User: The target is a bacterial transcriptional regulator of the HxlR family, and the binder is a nanobody.

Target: MKTFLHEGICPIRDILSRLGDKWSLLVLTTLYSNGTMRFNDIQRSLGDISQRMLTVTLRSLEADGLVHREVYPEVPPRVEYRLTDSGGI

Starting nanobody: QVQLQESGGGLVQPGGSLRLSCAASGSSGSFIDMGWYRQDPGKGRELVALILDFDYIRYAGSVKGRFTISRDNAKNTVYLEMSSLKPEDTAVYYCNADEFSSGGDEYVFWGQGTQVTVSS

The predicted pose of the binder on its target:
């Protein structure tokens, strides 16, 4: 297990700029604590986040390279989320 | 059930333009987001652009300023306007769309791909 701030070289300023968004912090810590999760599991863990807000948050974290969105070619296709190596810093 | 159909690919000279379209059918509602990925043989799919709504759009750095994503929610259709095309943009372009079930489960759908070739 790696701490949120310990993986590799973690620029504190990048984390703090993202932590200016309450939901980004909560999603990152939830994934750190639980590992790979589906959207609905993340939403239930956070409790009061809307589906739209969680979607925006996850897409922003994916675009920033902190979260990996894995799509499994099932029927229907299943989606899971986990931290990247950068997001584990 | 949900089907995505890309169109608009083809052969174009460097510096040229193409417009990709992707129409979704079989959906019970609106998609949360839609987007475009591209893939070279032997590599994973790379995000090109995605759009959630008018306020949330993201582009890969390699296409910023050259590609524009938009969507028409009434038609469940996403577009990618590609300009100033380079040979490096040659790839199969895949549309994707994200839908939530009434139970809150997330499902992501992919089209079959459309080939874009940029070559003299």
């Amino acid at each position: 297990m790696k701490t949120f701030l310990h993986e590799g070289i973690c620029p504190i300023r990048d984390i703090l700029s993202r932590l200016g968004d309450k939901w980004s912090l909560l999603v990152l810590t939830t994934l750190y604590s639980n590992g790979t999760m589906r959207f609905n599991d993340i939403q239930r863990s956070l409790g009061d986040i809307s589906q739209r807000m969680l979607t925006v948050t996850l897409r922003s974290l994916e675009a920033d390279g902190l979260v990996h969105r894995e799509v499994y070619p099932e029927v229907p296709p299943r989606v899971e989320y986990r931290l990247t190596d950068s997001g584990g810093i | 059930q949900v089907q995505l159909q890309e169109s608009g690919g083809g052969l174009v000279q460097p510096g040229g333009s193409l417009r990709l379209s992707c129409a979704a059918s079989g959906s019970s509602g609106s998609f949360i987001d839609m987007g475009w990925y591209r893939q070279d043989p032997g590599k994973g799919r790379e995000l090109v652009a995605l759009i959630l709504d008018f306020d949330y759009i993201r582009y890969a750095g390699s296409v910023k300023g050259r590609f524009t994503i938009s969507r028409d929610n009434a038609k469940n259709t996403v577009y990618l306007e590609m300009s100033s095309l380079k040979p490096e943009d040659t790839a199969v372009y895949y549309c994707n769309a994200d839908e939530f079930s009434s139970g809150g489960d997330e499902y992501v759908f992919w089209g079959q791909g459309t080939q874009v070739t940029v070559s003299s």

Which site does it cover?

Advisor: A largely helical surface, where target arginines R52, R59 and R69 lie among nonpolar F39, V56 and V79. Numbering is sequential along each chain, with no antibody scheme. All structures and binding effects here come from computation rather than measurement. Each round is compared with the reference, the best design so far.

User: What does D33R+F100I do?

Advisor: Predicted binding is about unchanged, so the start remains the reference. In CDR1, D33's salt bridge to target R59 gives way to a positive charge near target R59 and R69. In CDR3, I100 keeps contact with target F39 but loses Q51. Opposing effects may be cancelling.

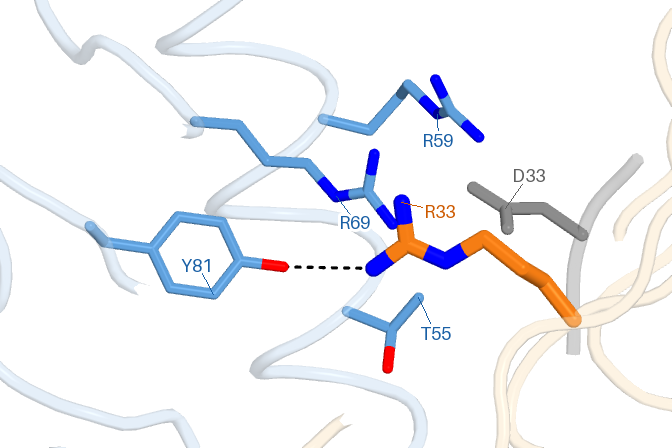
D33R near target R59 and R69, with the old side chain gray, the new orange and target residues blue. In every panel, a dashed line is a polar contact in that particular model; the text counts only contacts that most of the models share.

User: And Y56L+D98N+D105L?

Advisor: This is computed to be roughly neutral and is not kept. In CDR2, the smaller L56 only grazes target V56 and S60. In CDR3, N98 replaces salt bridges to target R59 and R69 with a hydrogen bond to R69, while position 105 stays peripheral. The contacts don't explain why these losses are tolerated.

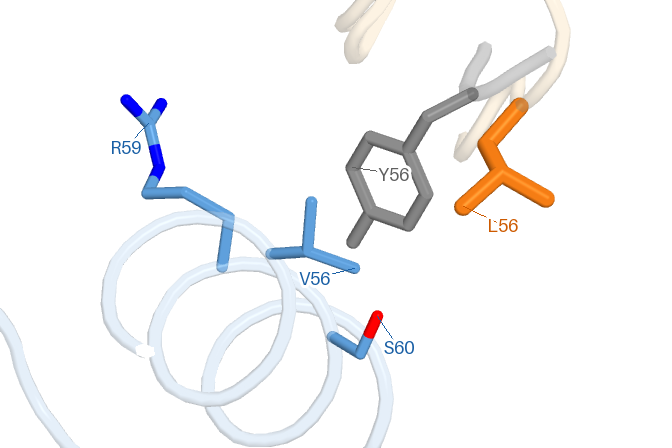
Y56L beside target V56, R59 and S60.

User: What about F100I alone?

Advisor: It is predicted to improve binding and becomes the reference. Both side chains rest against target F39 and Q51, so the compact, branched isoleucine may simply fit better. This suggests that D33R offset a gain in the first round, plausibly through charge repulsion.

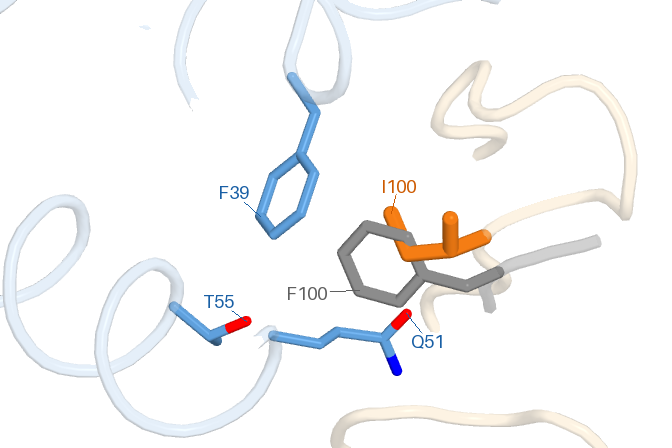
F100I beside target F39, Q51 and T55.

User: How does D33T+L50K+L52M fare?

Advisor: The combination is computed to be favorable and is carried forward. T33 lies against target R59 in place of a salt bridge, while CDR2's K50 largely withdraws from that arginine. Nearby, binder position 52 moves from target R52 and T55 to V56, R59 and S60. The whole pose shifts, and no single mutation can take the credit.

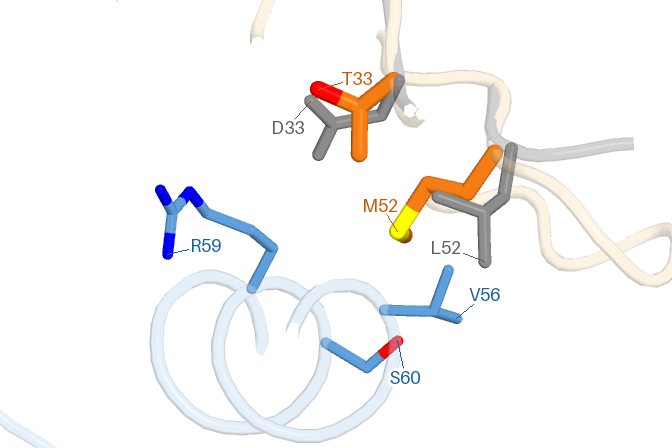
L52M+D33T near target V56, R59 and S60, with the old binder laid onto the new pose.

User: What happens with S30T+I100N+Y107W?

Advisor: It is predicted to impair binding and is dropped. CDR1's T30 loses the serine's hydrogen bond to target R52, polar N100 gives up packing against target F39 and Q51, and CDR3's W107 loses a glancing contact with target P76. Removing nonpolar surface at position 100 plausibly contributes.

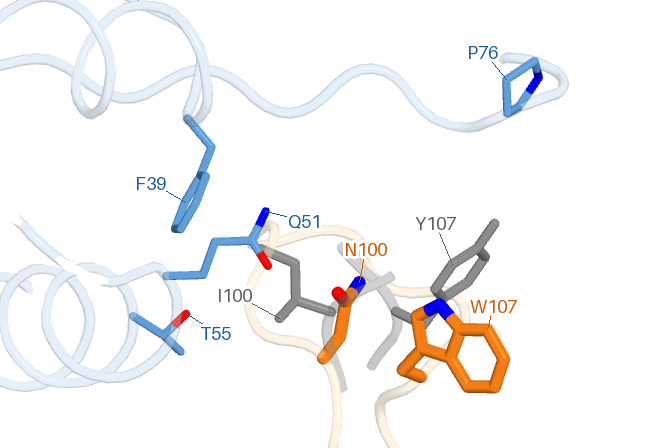
I100N+Y107W with target F39, Q51 and P76.

User: And K50F+I100V?

Advisor: This pair is computed to be favorable, giving a new reference. F50 settles against target R59 and S60, where lysine only brushed R59, and V100 still meets target F39 and Q51. Framework Y37 gains hydrogen bonds to target R59 and E62. An aromatic ring probably suits arginine better than another positive charge does, though this round doesn't isolate that.

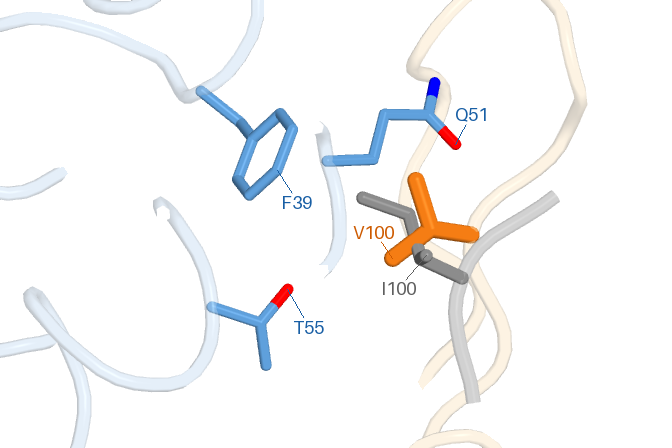
I100V beside target F39, Q51 and T55.

User: What does Y59L+D98L+E106A do?

Advisor: It is predicted to impair binding severely and is discarded. Previously, CDR3's D98 and E106 paired with the target's R59/R69 patch, E106 also hydrogen-bonded to target Y81, and CDR2's Y59 was marginal. The variant has no reliable pose, so blaming the lost acids is an inference.

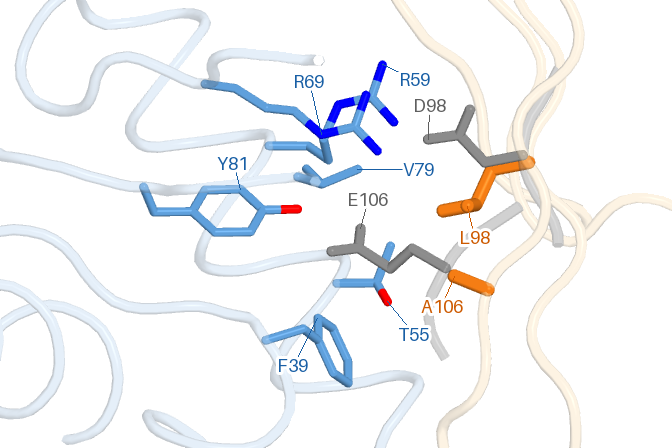
E106A+D98L laid onto the earlier pose, near target R59, R69 and Y81.

User: How about S28I+V100I+S102R?

Advisor: Together they are predicted to improve binding, and all enter the reference. CDR1's position 28 still makes no stable contact, I100 covers target F39 and Q51 as valine did, and CDR3's R102 retains a backbone hydrogen bond to target Q51. These contacts leave the gain unexplained.

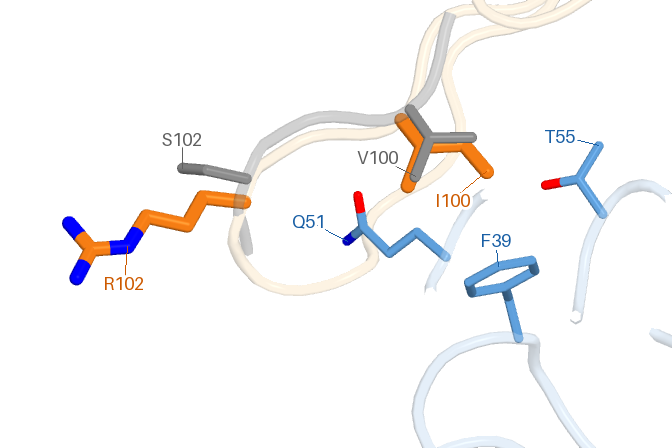
V100I+S102R near target F39, Q51 and T55.

User: And T33A+M52I+S101T?

Advisor: That set is computed to be unfavorable, so the reference stands. The shorter A33 scarcely reaches target T55. I52 keeps target T55 and V56 but loses R52, which methionine touches in this reference. CDR3's T101 preserves a backbone hydrogen bond to target Q51. Looser packing along the helix may be responsible.

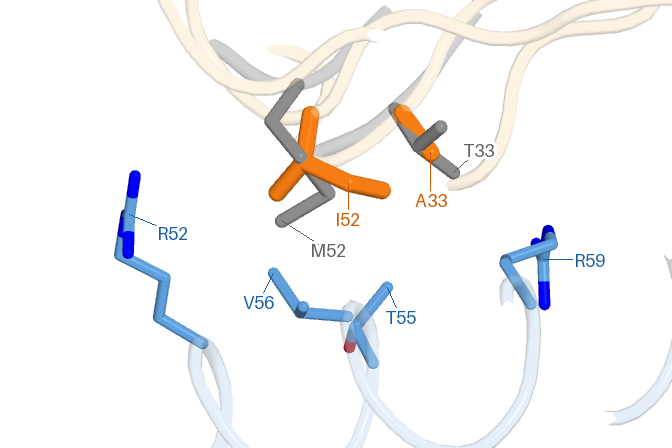
M52I+T33A beside target R52, T55, V56 and R59.

User: What comes of I32K+Y56F+S101T?

Advisor: It is predicted to impair binding greatly and is set aside. CDR1's I32 lay against target R52 and T55, whereas K32 finds no lasting partner, perhaps repelled by the arginine. F56 still meets target V56, and T101 keeps its backbone bond. That makes I32K the likeliest cause, though it is not isolated.

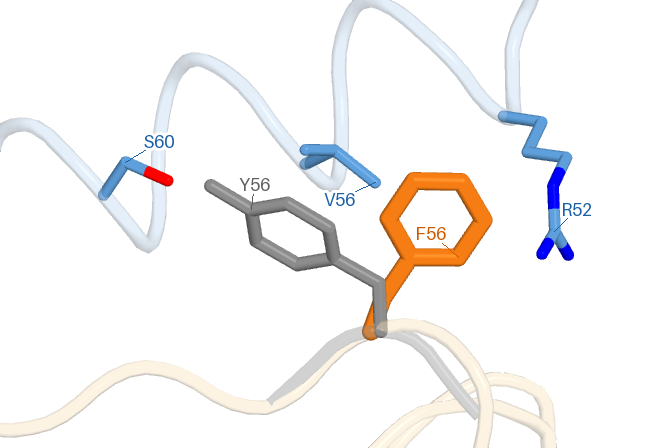
Y56F beside target R52, V56 and S60.

User: What about M52I+N96S?

Advisor: The pair is computed to be strongly unfavorable and is not adopted. Neither side chain at CDR3 position 96 engages the target steadily. I52 again loses target R52, as do binder I32 and F54, suggesting a disturbance across neighboring loops.

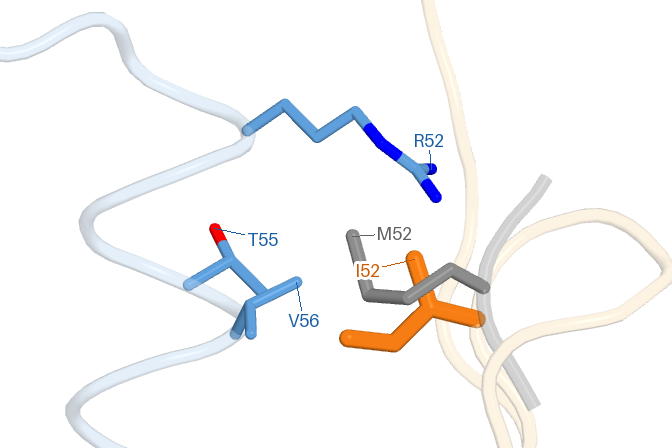
M52I beside target R52, T55 and V56.

User: And M52I+Y56F+S101T?

Advisor: These mutations are predicted to impair binding sharply, leaving the reference in place. F56 and T101 preserve their contacts with target V56 and Q51, respectively. Binder positions 32, 52 and 54 all lose their packing against target R52, echoing the previous round.

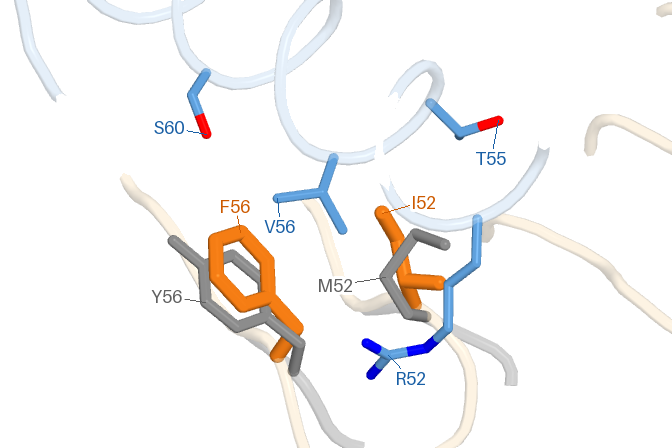
M52I+Y56F near target R52, T55, V56 and S60.

User: What does M52I do by itself?

Advisor: Even alone it is computed to be strongly unfavorable, so M52 stays. The same packing around target R52 disappears, despite a new salt bridge to it from binder D55. Long, flexible methionine probably fits where isoleucine, branched near the backbone, cannot. This mutation could account for much of the loss in the earlier combinations containing it.

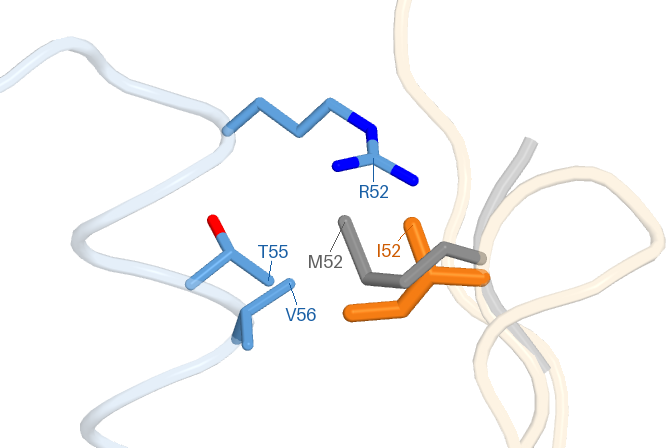
M52I with target R52, T55 and V56.

User: How does M52I+F54D+D98E fare?

Advisor: It is predicted to impair binding heavily and is dropped. I52 trades target R52 for R59, and CDR2's D54 loses the ring's packing against target R52 and V56. E98 maintains the salt bridges to target R59 and R69. With M52I present, the cost of the other mutations is uncertain.

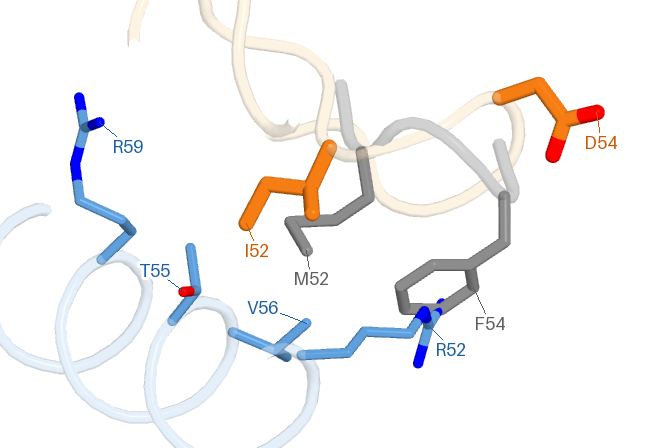
M52I+F54D near target R52, T55, V56 and R59.

User: And F50L?

Advisor: Restoring the original leucine is computed to be highly unfavorable, so F50 remains. L50 still touches target R59, but binder I32 and F54 lose target R52, and F54 also leaves target V56. The flat ring may both suit the arginine and support the surrounding loops in this pose.

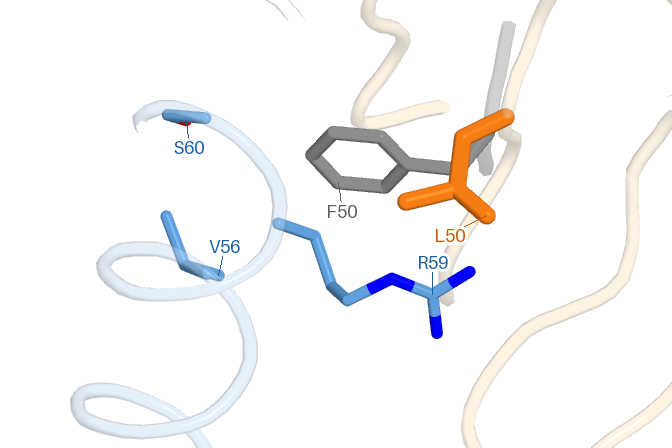
F50L beside target V56, R59 and S60.

User: What about D53L?

Advisor: It is predicted to impair binding severely, and D53 is retained. This CDR2 aspartate forms a salt bridge with target R52, while leucine offers only nonpolar contact. Neighboring binder F54 also loses its packing. The charge pair appears to help anchor the loop.

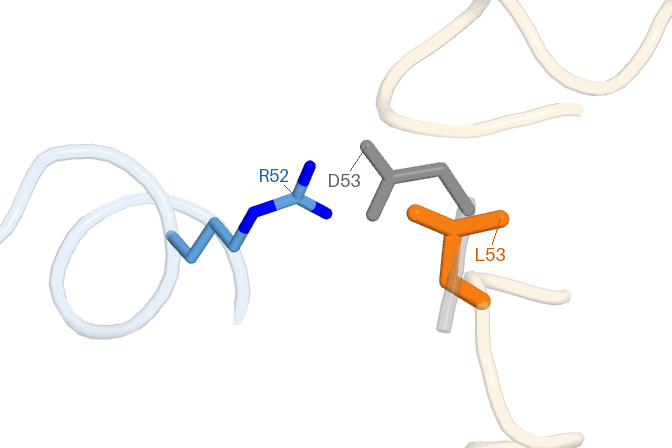
D53L beside target R52.

User: And F50W+I100Y+D105T?

Advisor: This combination is computed to be unfavorable and is not kept. W50 extends beyond target R59 to T55 and V56. Y100 keeps target F39, exchanges Q51 for T55 and hydrogen-bonds to R59, while position 105, previously free, skims target N40. Binder I32 and M52 both lose target T55, so the larger rings may crowd them out.

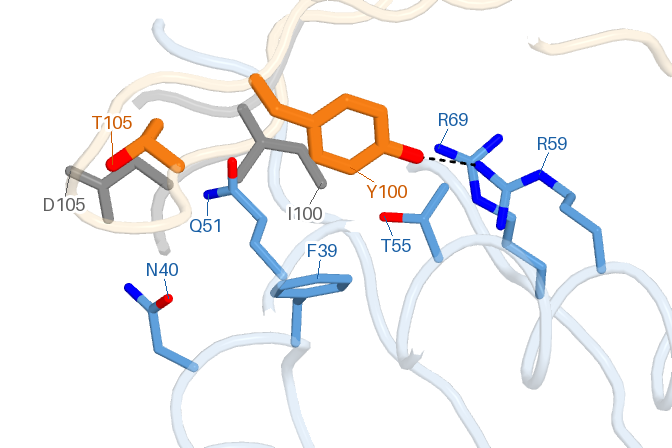
I100Y+D105T near target F39, N40, T55 and R59.

User: Which design is best overall?

Advisor: The reference from round eight, which differs from the start by S28I+D33T+L50F+L52M+F100I+S102R. That set is predicted to improve binding greatly, with a confidently modelled interface.

Final nanobody: QVQLQESGGGLVQPGGSLRLSCAASGSIGSFITMGWYRQDPGKGRELVAFIMDFDYIRYAGSVKGRFTISRDNAKNTVYLEMSSLKPEDTAVYYCNADEISRGGDEYVFWGQGTQVTVSS

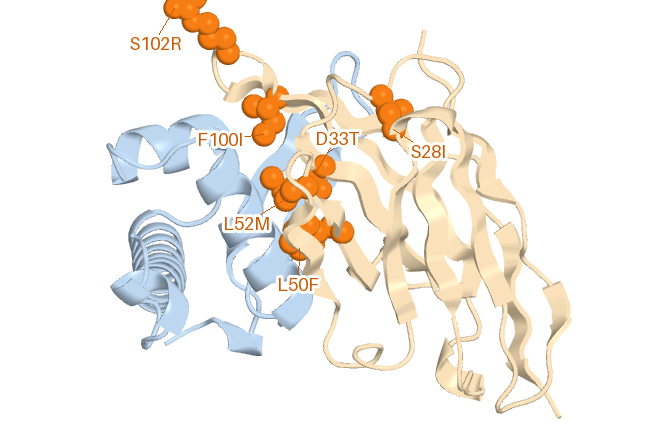
The final complex, with the target pale blue, the binder pale orange and side chains that differ from the start as orange spheres.

User: What does this target want from a binder?

Advisor: The predictions favor acids facing its arginines, with closely fitted nonpolar groups alongside. Binder D53 pairs with target R52, while binder D98 and E106 pair with target R59 and R69. Single mutations support the acid at binder position 53, phenylalanine over leucine at 50, methionine over isoleucine at 52, and isoleucine over phenylalanine at 100, facing target F39 and Q51. Support for the CDR3 acids, and for nonpolar binder I32 and F54 around target R52, rests on contacts and combined mutations.

The predictions argue against isoleucine at binder position 52, leucine at 53, or a return to leucine at 50. Less certainly, they discourage positive charge at 32 or 33, removing the acids at 98 and 106 together, asparagine at 100, and enlarging 50 and 100 at once. Above all, they favor preserving the packing around target R52.